A tryptophan sits at one end of a largely oily patch on our target, the alpha-L-rhamnosidase C-terminal domain-containing protein from an unclassified Vulcanisaeta. The patch runs across helices and onto a strand and loop, with a few charged side chains along the way. Every structure and binding effect here comes from computation, and none has been measured.

The target: MTRVIAVAWPTMALPLDNPLVRRTLEVTEQLYGFSDGVVNVHQWGTYGSYLTMNLAHSWALLGDRARVGRYLNWAVSHTTPTYGWAEGLSIITGGGGQGDVPHGWAAAEFIMLIRNLIINDFLDKPTLLRGIPIELLRRGLTARNIPTIYGLVKEVSSIIKGNELIIKYEGPGHRVENKYEVLIDTPLRPTSISCSDCEYEVLSNGMVRVLHSGKFSLRVLGD

The starting design, a three-helix minibinder of 63 residues: MKRDDFIFSIIENLEEFSKLFLELRKIAKDGDDDEDREEAYYLAQQLMDYAQRQFEKFRLKYN

Structure prediction before any mutation:
């Protein structure tokens, strides 16, 4: 059972559109959930903070903003012990490890999740706002100087005001000829889009595909 | 509200964490010898130490 928790994050063992991925995450919540946390079953019911972050991260890859929001609230509200090095190192090394400070890896997993909610470079294409809770966008956010596998992203800023999402981006993306490709997972169903300095396309899955030359500003009006 | 302040503090200070994270990801993907494993272990320790300091600052500030 514990091995199936990692069916998406961090292993990426199955394609995300495989229905077994979502079903496995739902069953994990049913069997091992506790107040939106995951009990660490190999430690006889010890609360598993990094396993909870793995589950939240897997939901973020699937774009489930509501679940991600609940797990983030849980993580900030609770002091959760970590235990053992193996649990703390498995995500980065792809296997068991030895010796970990308590909390250190759970804290790292939380920051990894926050970073990937803003710009995710673990998906097939660089993707903005995938799984980010809408309340963070209503406050408005700016992240600067984020190194990614595509290069340095100098700025990602985004805010929702009423029915309008505003995104500003400066940085590279997936190279398509002489331009950069970035996907945006908008929480609004678009009724109109305008972009300065980009070409865009609304994909069948509702994401907005952007082609730009290094910098763009995009506005999504929607529901 | 205090909880959102912590999340936004992290968002506004992602640069150093993301740099360490990217270095670790490259070694974990491409490395396959003992020196690479030792470097990956060292980078993972730095990542955890950084993250733990951020959480401890939050607990002191908001507890």
């Amino acid at each position: 059972m514990t091995r199936v928790i990692a069916v998406a994050w961090p292993t990426m063992a199955l394609p995300l559109d495989n229905p077994l991925v979502r079903r496995t995450l739902e069953v994990t919540e049913q069997l091992y959930g506790f107040s939106d946390g995951v009990v660490n079953v190999h430690q006889w019911g010890t609360y598993g903070s990094y396993l909870t972050m793995n589950l939240a991260h897997s939901w973020a890859l699937l774009g489930d903003r509501a679940r991600v929001g609940r797990y983030l609230n849980w993580a900030v509200s609770h002091t959760t012990p970590t235990y053992g090095w193996a649990e703390g190192l498995s995500i980065i090394t792809g296997g068991g490890g030895q010796g970990d400070v308590p909390h250190g890896w759970a804290a790292a997993e939380f920051i990894m999740l926050i970073r990937n909610l803003i710009i995710n470079d673990f998906l097939d294409k660089p993707t903005l706002l995938r799984g980010i809770p809408i309340e963070l966008l209503r406050r408005g956010l700016t992240a600067r100087n984020i190194p990614t596998i595509y290069g340095l992203v100098k700025e990602v800023s985004s805010i929702i005001k009423g029915n309008e999402l505003i995104i500003k981006y400066e940085g590279p993306g997936h190279r398509v000829e002489n331009k950069y490709e970035v996907l945006i997972d908008t929480p609004l169903r678009p009724t109109s889009i305008s972009c300065s300095d980009c070409e865009y396309e609304v994909l069948s899955n509702g994401m907005v595909r952007v082609l730009h030359s290094g910098k763009f500003s995009l506005r999504v009006l929607g529901d | 509200m205090k909880r959102d302040d912590f999340i936004f503090s992290i968002i506004e200070n992602l640069e150093e964490f993301s740099k360490l994270f990217l270095e670790l990801r490259k070694i974990a993907k491409d490395g396959d010898d003992d020196e690479d494993r030792e470097e990956a272990y060292y980078l993972a320790q730095q990542l955890m130490d950084y993250a733990q300091r951020q959480f401890e600052k939050f607990r002191l500030k908001y507890n």

Each design is compared with the template, the best design so far. Target residues get three-letter names (Trp105), while binder residues are spelled out (leucine 47).

## Positions 15, 22 and 44

In the binder, glutamate 15 rests on Asn145, leucine 22 lies against Pro147, Thr148 and Ile149, and alanine 44 grazes Trp105. Glutamate 15 to glutamine, leucine 22 to isoleucine and alanine 44 to glutamine: keep or toss?

Toss, as predicted binding worsens sharply. Both glutamines keep the old contacts, but isoleucine reaches only Thr148. Branching near the backbone may fit this loop poorly, though the other changes could share the blame.

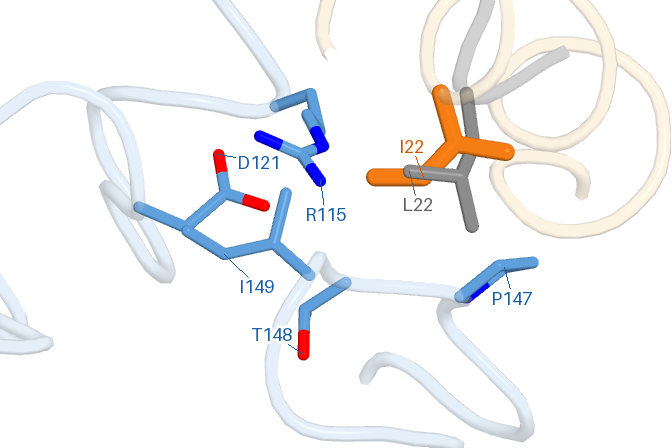
Leucine 22 to isoleucine near Pro147, Thr148 and Ile149, with the old side chain gray, the new one orange and target residues blue. Throughout, dashed lines are the polar contacts of just the one model drawn; some don't hold up in repeat predictions, and the text doesn't count them.

## Position 7

Isoleucine 7, on the first helix, nestles among Val76, Ile114 and Leu136. If we change isoleucine 7 to serine, should we expect improvement?

No, expect a steep decline. The design no longer settles into a reliable pose. Small, polar serine probably leaves this greasy hollow unfilled.

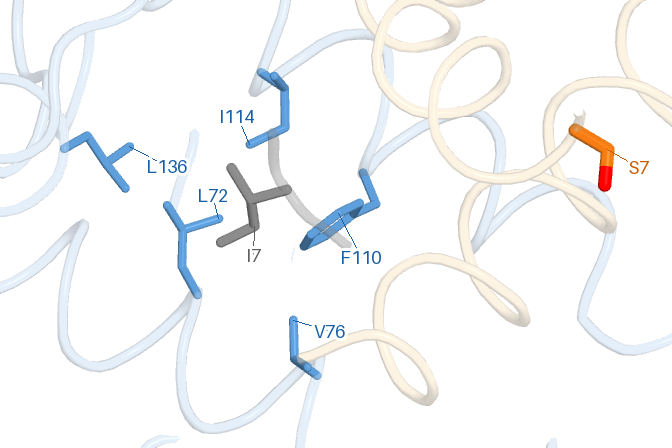
Isoleucine 7 to serine, laid onto the template's pose, among Val76, Ile114 and Leu136.

## Position 47

Leucine 47, on the third helix, leans on Trp105. What does leucine 47 to methionine do to binding?

It improves predicted binding, and this becomes the template. Methionine still touches Trp105, and serine 18 now meets Pro147. A flexible, sulfur-bearing chain may settle better against the aromatic ring.

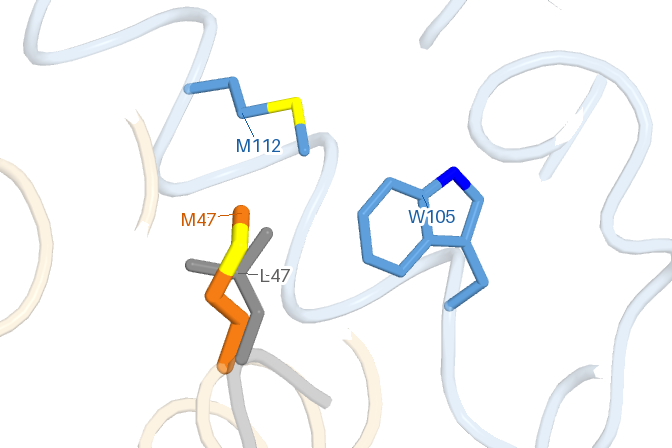
Leucine 47 to methionine beside Trp105 and Met112.

## Positions 19, 21 and 44

Lysine 19 skims Pro147, phenylalanine 21 sits against Met112, Arg115 and Phe122, and alanine 44 now touches Leu89. Do lysine 19 to glutamine, phenylalanine 21 to leucine and alanine 44 to arginine make a stronger or weaker binder?

Stronger, by prediction, so all three join the template. Glutamine settles on Pro147, leucine keeps the ring's partners, and arginine reaches Trp105. Serine 18 also gains a hydrogen bond to Arg115. Better packing near the proline and tryptophan could explain the gain, but no single change can claim it.

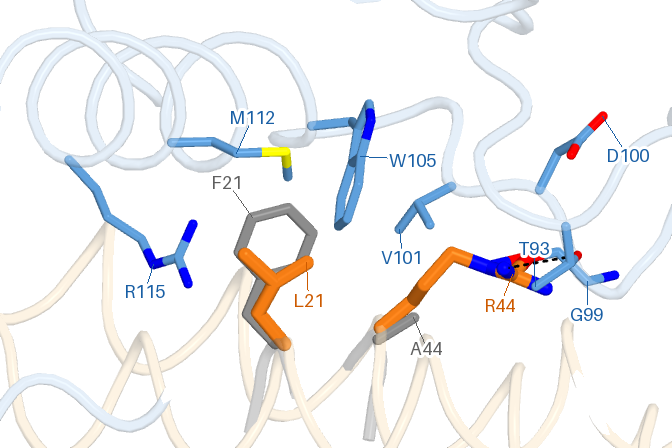
Phenylalanine 21 to leucine and alanine 44 to arginine, with Trp105, Met112 and Arg115.

## Positions 2, 3 and 59

Arginine 3 touches Val76, while lysine 2 and arginine 59 have no lasting target partner. With lysine 2 to arginine, arginine 3 to lysine and arginine 59 to glutamate, does the design bind less well?

No, it is predicted to bind about as well, and the template stays. Lysine 3 adds a hydrogen bond to Ser77, glutamate 59 touches Thr82, and aspartate 4 pairs with Arg139. Arginine 2, however, brings positive charge near Arg139. These effects may cancel, or simply be small.

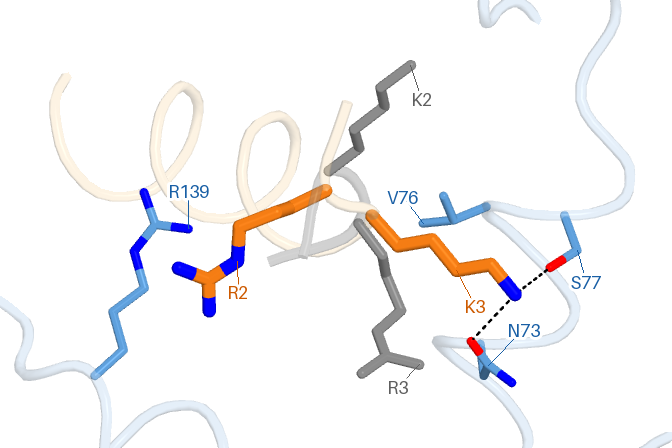
Arginine 3 to lysine and lysine 2 to arginine near Val76, Ser77 and Arg139.

## Positions 3, 10 and 25

Arginine 3 rests on Val76, and isoleucine 10 on Phe110, Ile111 and Ile114. Arginine 25 lies against Phe122 and Ile149, close to the like-charged Arg115, and holds Asp121 by a salt bridge and a backbone hydrogen bond. Is binding diminished by arginine 3 to lysine, isoleucine 10 to valine and arginine 25 to glutamine?

No, predicted binding holds about level, and the template stands. Lysine again bonds to Ser77, valine loses Phe110, and glutamine hydrogen-bonds to Asp121. The salt bridge appears dispensable in this combination.

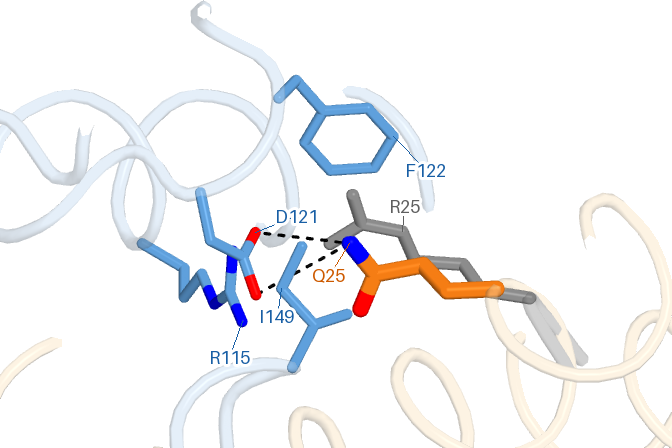
Arginine 25 to glutamine among Arg115, Asp121, Phe122 and Ile149.

## Positions 15, 17 and 48

Glutamate 15 touches Asn145, phenylalanine 17 covers Ala108, Ile111 and Met112, and methionine 48 lies on Gly104 and Trp105. Are glutamate 15 to aspartate, phenylalanine 17 to alanine and methionine 48 to phenylalanine worth keeping?

No, computed binding worsens greatly. Aspartate keeps Asn145, but alanine only brushes Ile111. Phenylalanine 48 trades Trp105 for Pro102, and methionine 47 loses the tryptophan too. Uncovering either nonpolar surface could be costly.

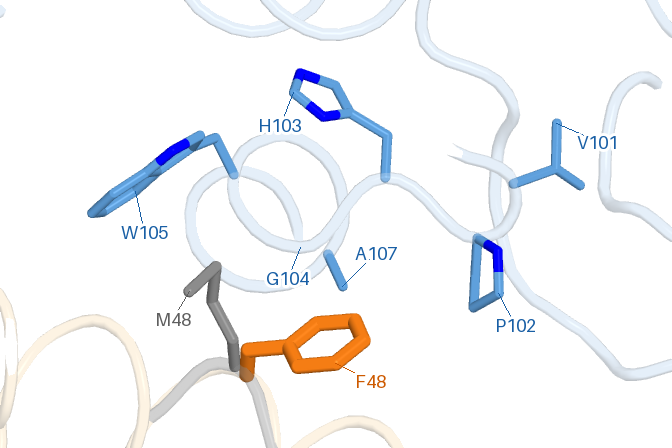
Methionine 48 to phenylalanine near Pro102, Gly104 and Trp105.

## Position 25

Arginine 25 pairs with Asp121 beside Arg115. Should we expect arginine 25 to glutamine, on its own, to help?

No, expect no meaningful change, so arginine stays. Glutamine hydrogen-bonds to Asp121 and keeps Phe122 and Ile149, while serine 18 loses its bond to Arg115. Relief from repulsion by Arg115 may offset the lost salt bridge.

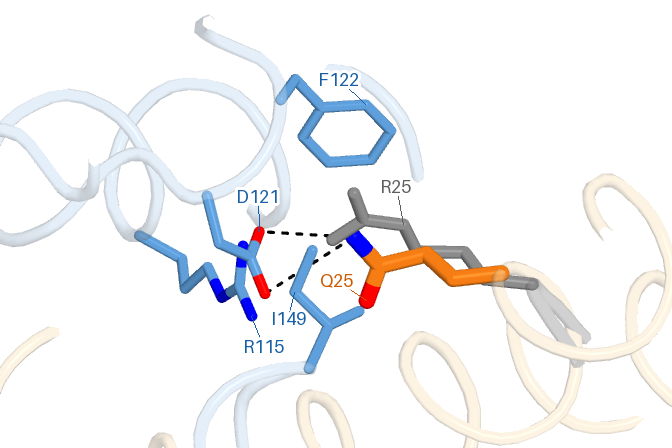
Arginine 25 to glutamine between Arg115 and Asp121.

## Positions 6, 17 and 44

Phenylalanine 6 touches Val76 and Phe110, phenylalanine 17 covers Ala108, Ile111 and Met112, and arginine 44 meets Trp105. How does binding respond to phenylalanine 6 to tyrosine, phenylalanine 17 to tyrosine and arginine 44 to asparagine?

It is predicted to be impaired, and the changes are dropped. Tyrosine 17 gains a hydrogen bond to the backbone of Ala108, but tyrosine 6 loses Val76, and both asparagine 44 and methionine 47 miss Trp105. Lost tryptophan packing is a plausible cause, as are hydroxyls in oily surroundings.

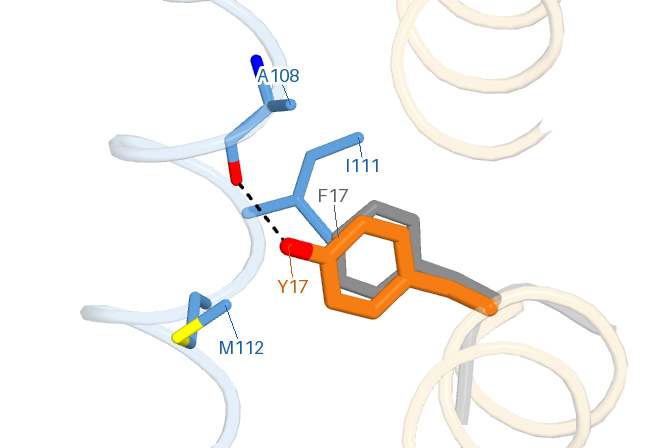
Phenylalanine 17 to tyrosine against Ala108, Ile111 and Met112.

## Position 3

Arginine 3 touches Val76. Is arginine 3 to lysine, by itself, stronger or weaker than the template?

Neither: it is modelled as about on par, and is not adopted. Lysine keeps Val76, this time without bonding to Ser77. Either long, positive chain seems to serve.

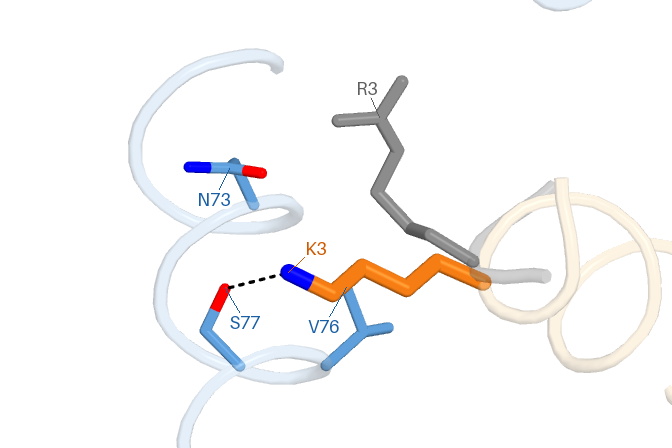
Arginine 3 to lysine near Asn73, Val76 and Ser77.

## Positions 11, 14 and 18

Isoleucine 11 fits among Ile114, Ile118, Leu141 and Ala143. Leucine 14 meets Arg115 and Ile146, and serine 18 bonds to Arg115 beside Pro147. Does a design with isoleucine 11 to leucine, leucine 14 to tyrosine and serine 18 to leucine bind less well?

Yes, far less well by prediction, so it is discarded. No trustworthy pose emerges to show why. Extra bulk around Arg115 may crowd the interface, but the changes cannot be separated.

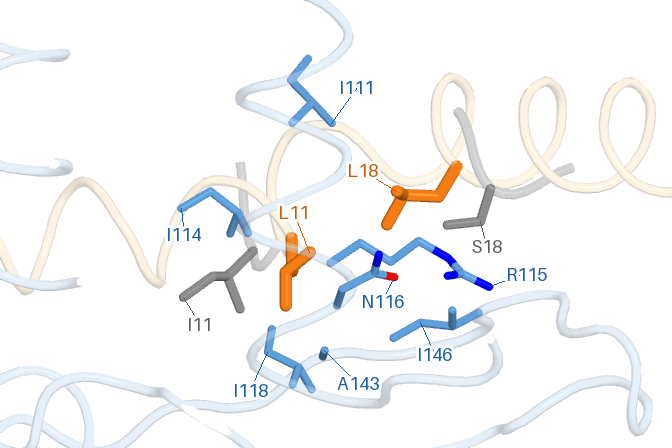
Isoleucine 11 to leucine and serine 18 to leucine, laid onto the template's pose, near Ile114, Arg115 and Ile118.

## Position 43

Leucine 43 has no persistent contact with the target. Does leucine 43 to isoleucine diminish binding?

No, predicted binding is about the same, and leucine stays. Isoleucine does not engage the target either, which likely explains the indifference.

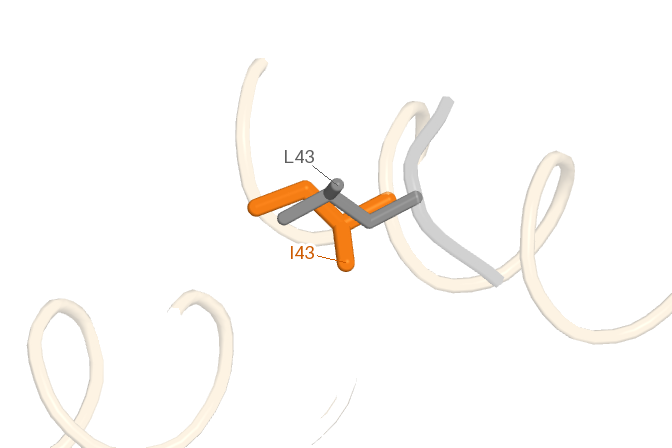
Leucine 43 to isoleucine, with no target residue near enough to draw.

## Position 10

Isoleucine 10 lies against Phe110, Ile111 and Ile114. Isoleucine 10 to valine, alone: keep or toss?

Either, since computed binding hardly moves. The template keeps isoleucine. Valine gives up Phe110 but holds Ile111 and Ile114, apparently enough for this position.

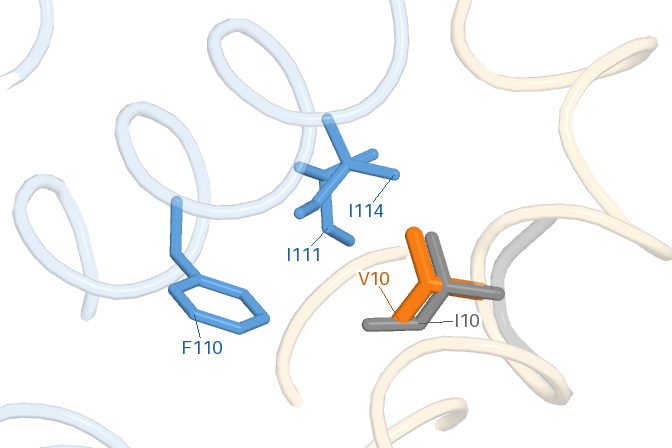
Isoleucine 10 to valine beside Phe110, Ile111 and Ile114.

## Positions 3, 4 and 51

Arginine 3 touches Val76, aspartate 4 grazes Leu136 and Arg139, and alanine 51 faces Ala107. Should we expect gains from arginine 3 to tyrosine, aspartate 4 to tyrosine and alanine 51 to aspartate?

No, expect a large decline, which rules this design out. Tyrosine 3 keeps Val76, and tyrosine 4 spreads over Glu135, Leu136 and Arg139. Aspartate 51 presses against Ala107, Ala108 and Ile111, with a hydrogen bond to the Ala108 backbone. Burying a charge there could outweigh the added contact, though the tyrosines may contribute.

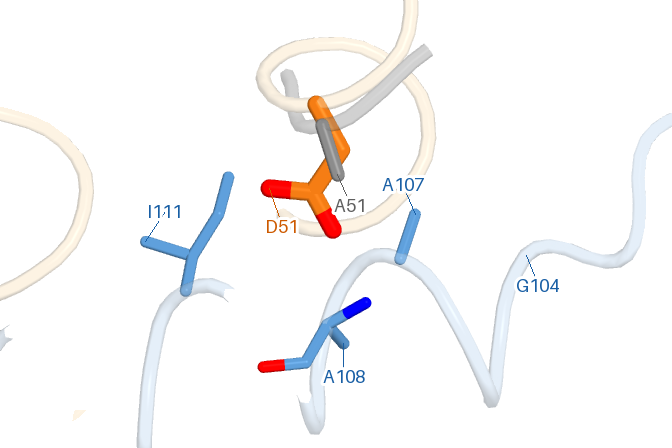
Alanine 51 to aspartate near Ala107, Ala108 and Ile111.

## Position 44

Arginine 44 lies on Trp105. What is the effect of arginine 44 to glutamine?

Predicted binding is essentially unchanged, and arginine remains. Glutamine also reaches Trp105, suggesting that positive charge is unnecessary here. It also makes glutamine 44 a less likely culprit in the first design.

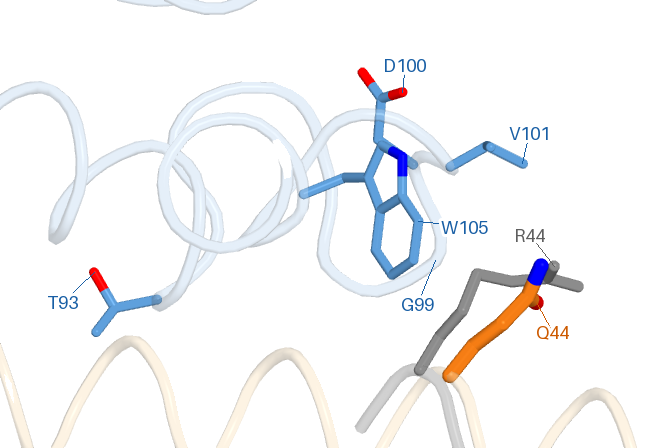
Arginine 44 to glutamine near Trp105 and Val101.

## Position 6

Phenylalanine 6 spans Val76 and Phe110. Is phenylalanine 6 to methionine stronger or weaker?

Neither, according to the prediction, so the template is unchanged. Methionine keeps Val76 and lets go of Phe110. The ring seems optional when another nonpolar chain takes its place.

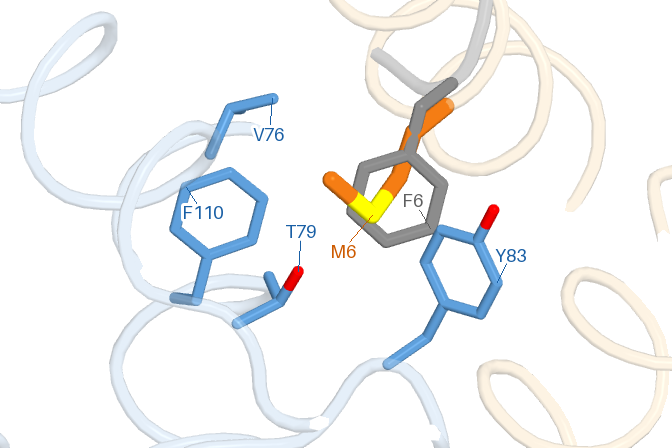
Phenylalanine 6 to methionine near Val76 and Phe110.

## Positions 4, 41 and 55

Aspartate 4 skims Leu136 and Arg139, tyrosine 41 has no steady partner, and phenylalanine 55 touches Ala107 and Ile111. With aspartate 4 to glutamine, tyrosine 41 to histidine and phenylalanine 55 to leucine, does the design bind less well?

No, about as well in the model, and the template stays. Glutamine touches Leu136 and hydrogen-bonds to Arg139, histidine finds no partner, and leucine shifts to Thr79. These positions may be forgiving, or their effects may balance.

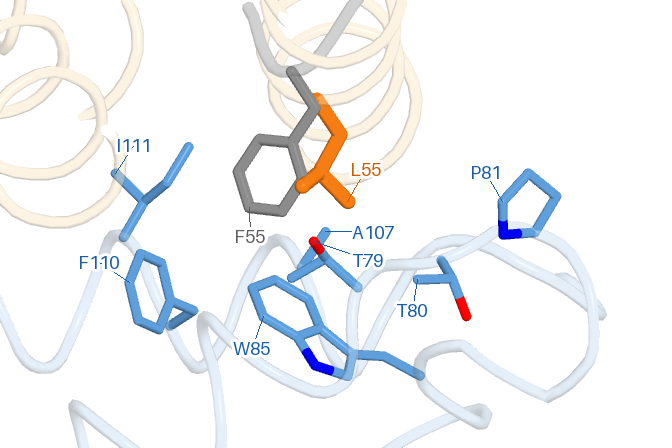
Phenylalanine 55 to leucine near Thr79, Ala107 and Ile111.

## Positions 6, 25 and 51

Phenylalanine 6 rests on Val76 and Phe110, arginine 25 pairs with Asp121, and alanine 51 faces Ala107. Is binding diminished by phenylalanine 6 to tyrosine, arginine 25 to tyrosine and alanine 51 to glutamate?

Yes, predicted binding falls steeply, and no dependable pose is found. An acid at position 51 is again a suspect, but tyrosine 6 has also appeared in a weaker design, and tyrosine 25 is untested alone.

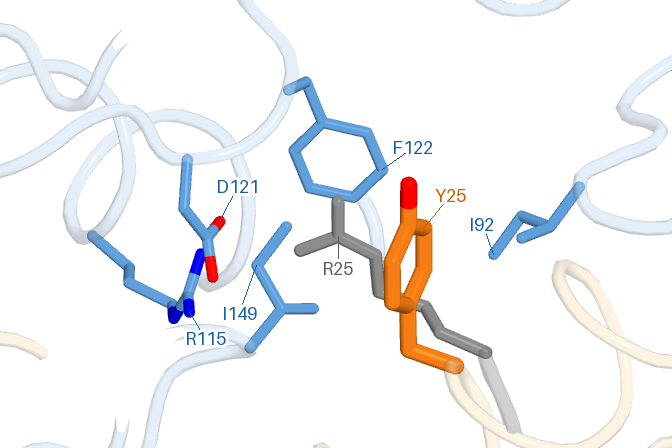
Arginine 25 to tyrosine, laid onto the template's pose, near Arg115, Asp121 and Phe122.

## What this target wants

The best design carries leucine 47 to methionine, lysine 19 to glutamine, phenylalanine 21 to leucine and alanine 44 to arginine. It is predicted to bind better than the start, with a confidently modelled interface.

Its sequence: MKRDDFIFSIIENLEEFSQLLLELRKIAKDGDDDEDREEAYYLRQQMMDYAQRQFEKFRLKYN

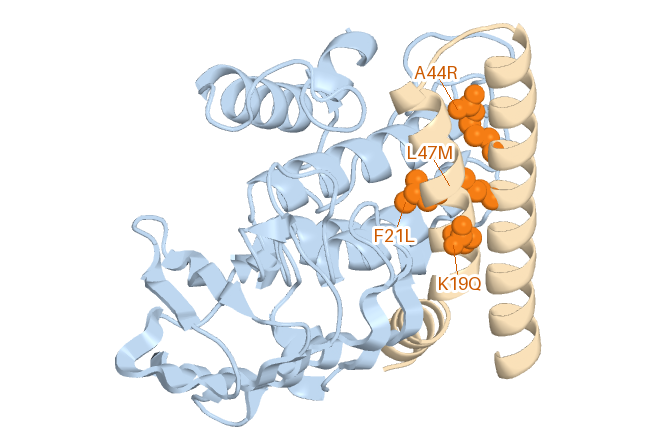
The final complex, with the target pale blue, the binder pale orange and side chains that differ from the start as orange spheres.

The predictions favor a well-fitted nonpolar face. Isoleucine 7, against Val76, Ile114 and Leu136, has the clearest support. The best design extends that face with phenylalanines 8 and 17, isoleucine 11 and leucines 14, 21 and 22, though none is tested alone. Around Trp105, the predictions favor methionine at 47, alongside methionine 48 and a long chain at 44, either arginine or glutamine.

They leave room for lysine at 3, methionine at 6, valine at 10 and glutamine at 25, and extra polar contacts bring no reliable gain. They argue against a small polar residue at 7. More tentatively, since these changes come in groups, they disfavor acids at 51, tyrosine at 6, alanine at 17, isoleucine at 22, added bulk at 14 and 18, and changes that pull the third helix's side chains off Trp105.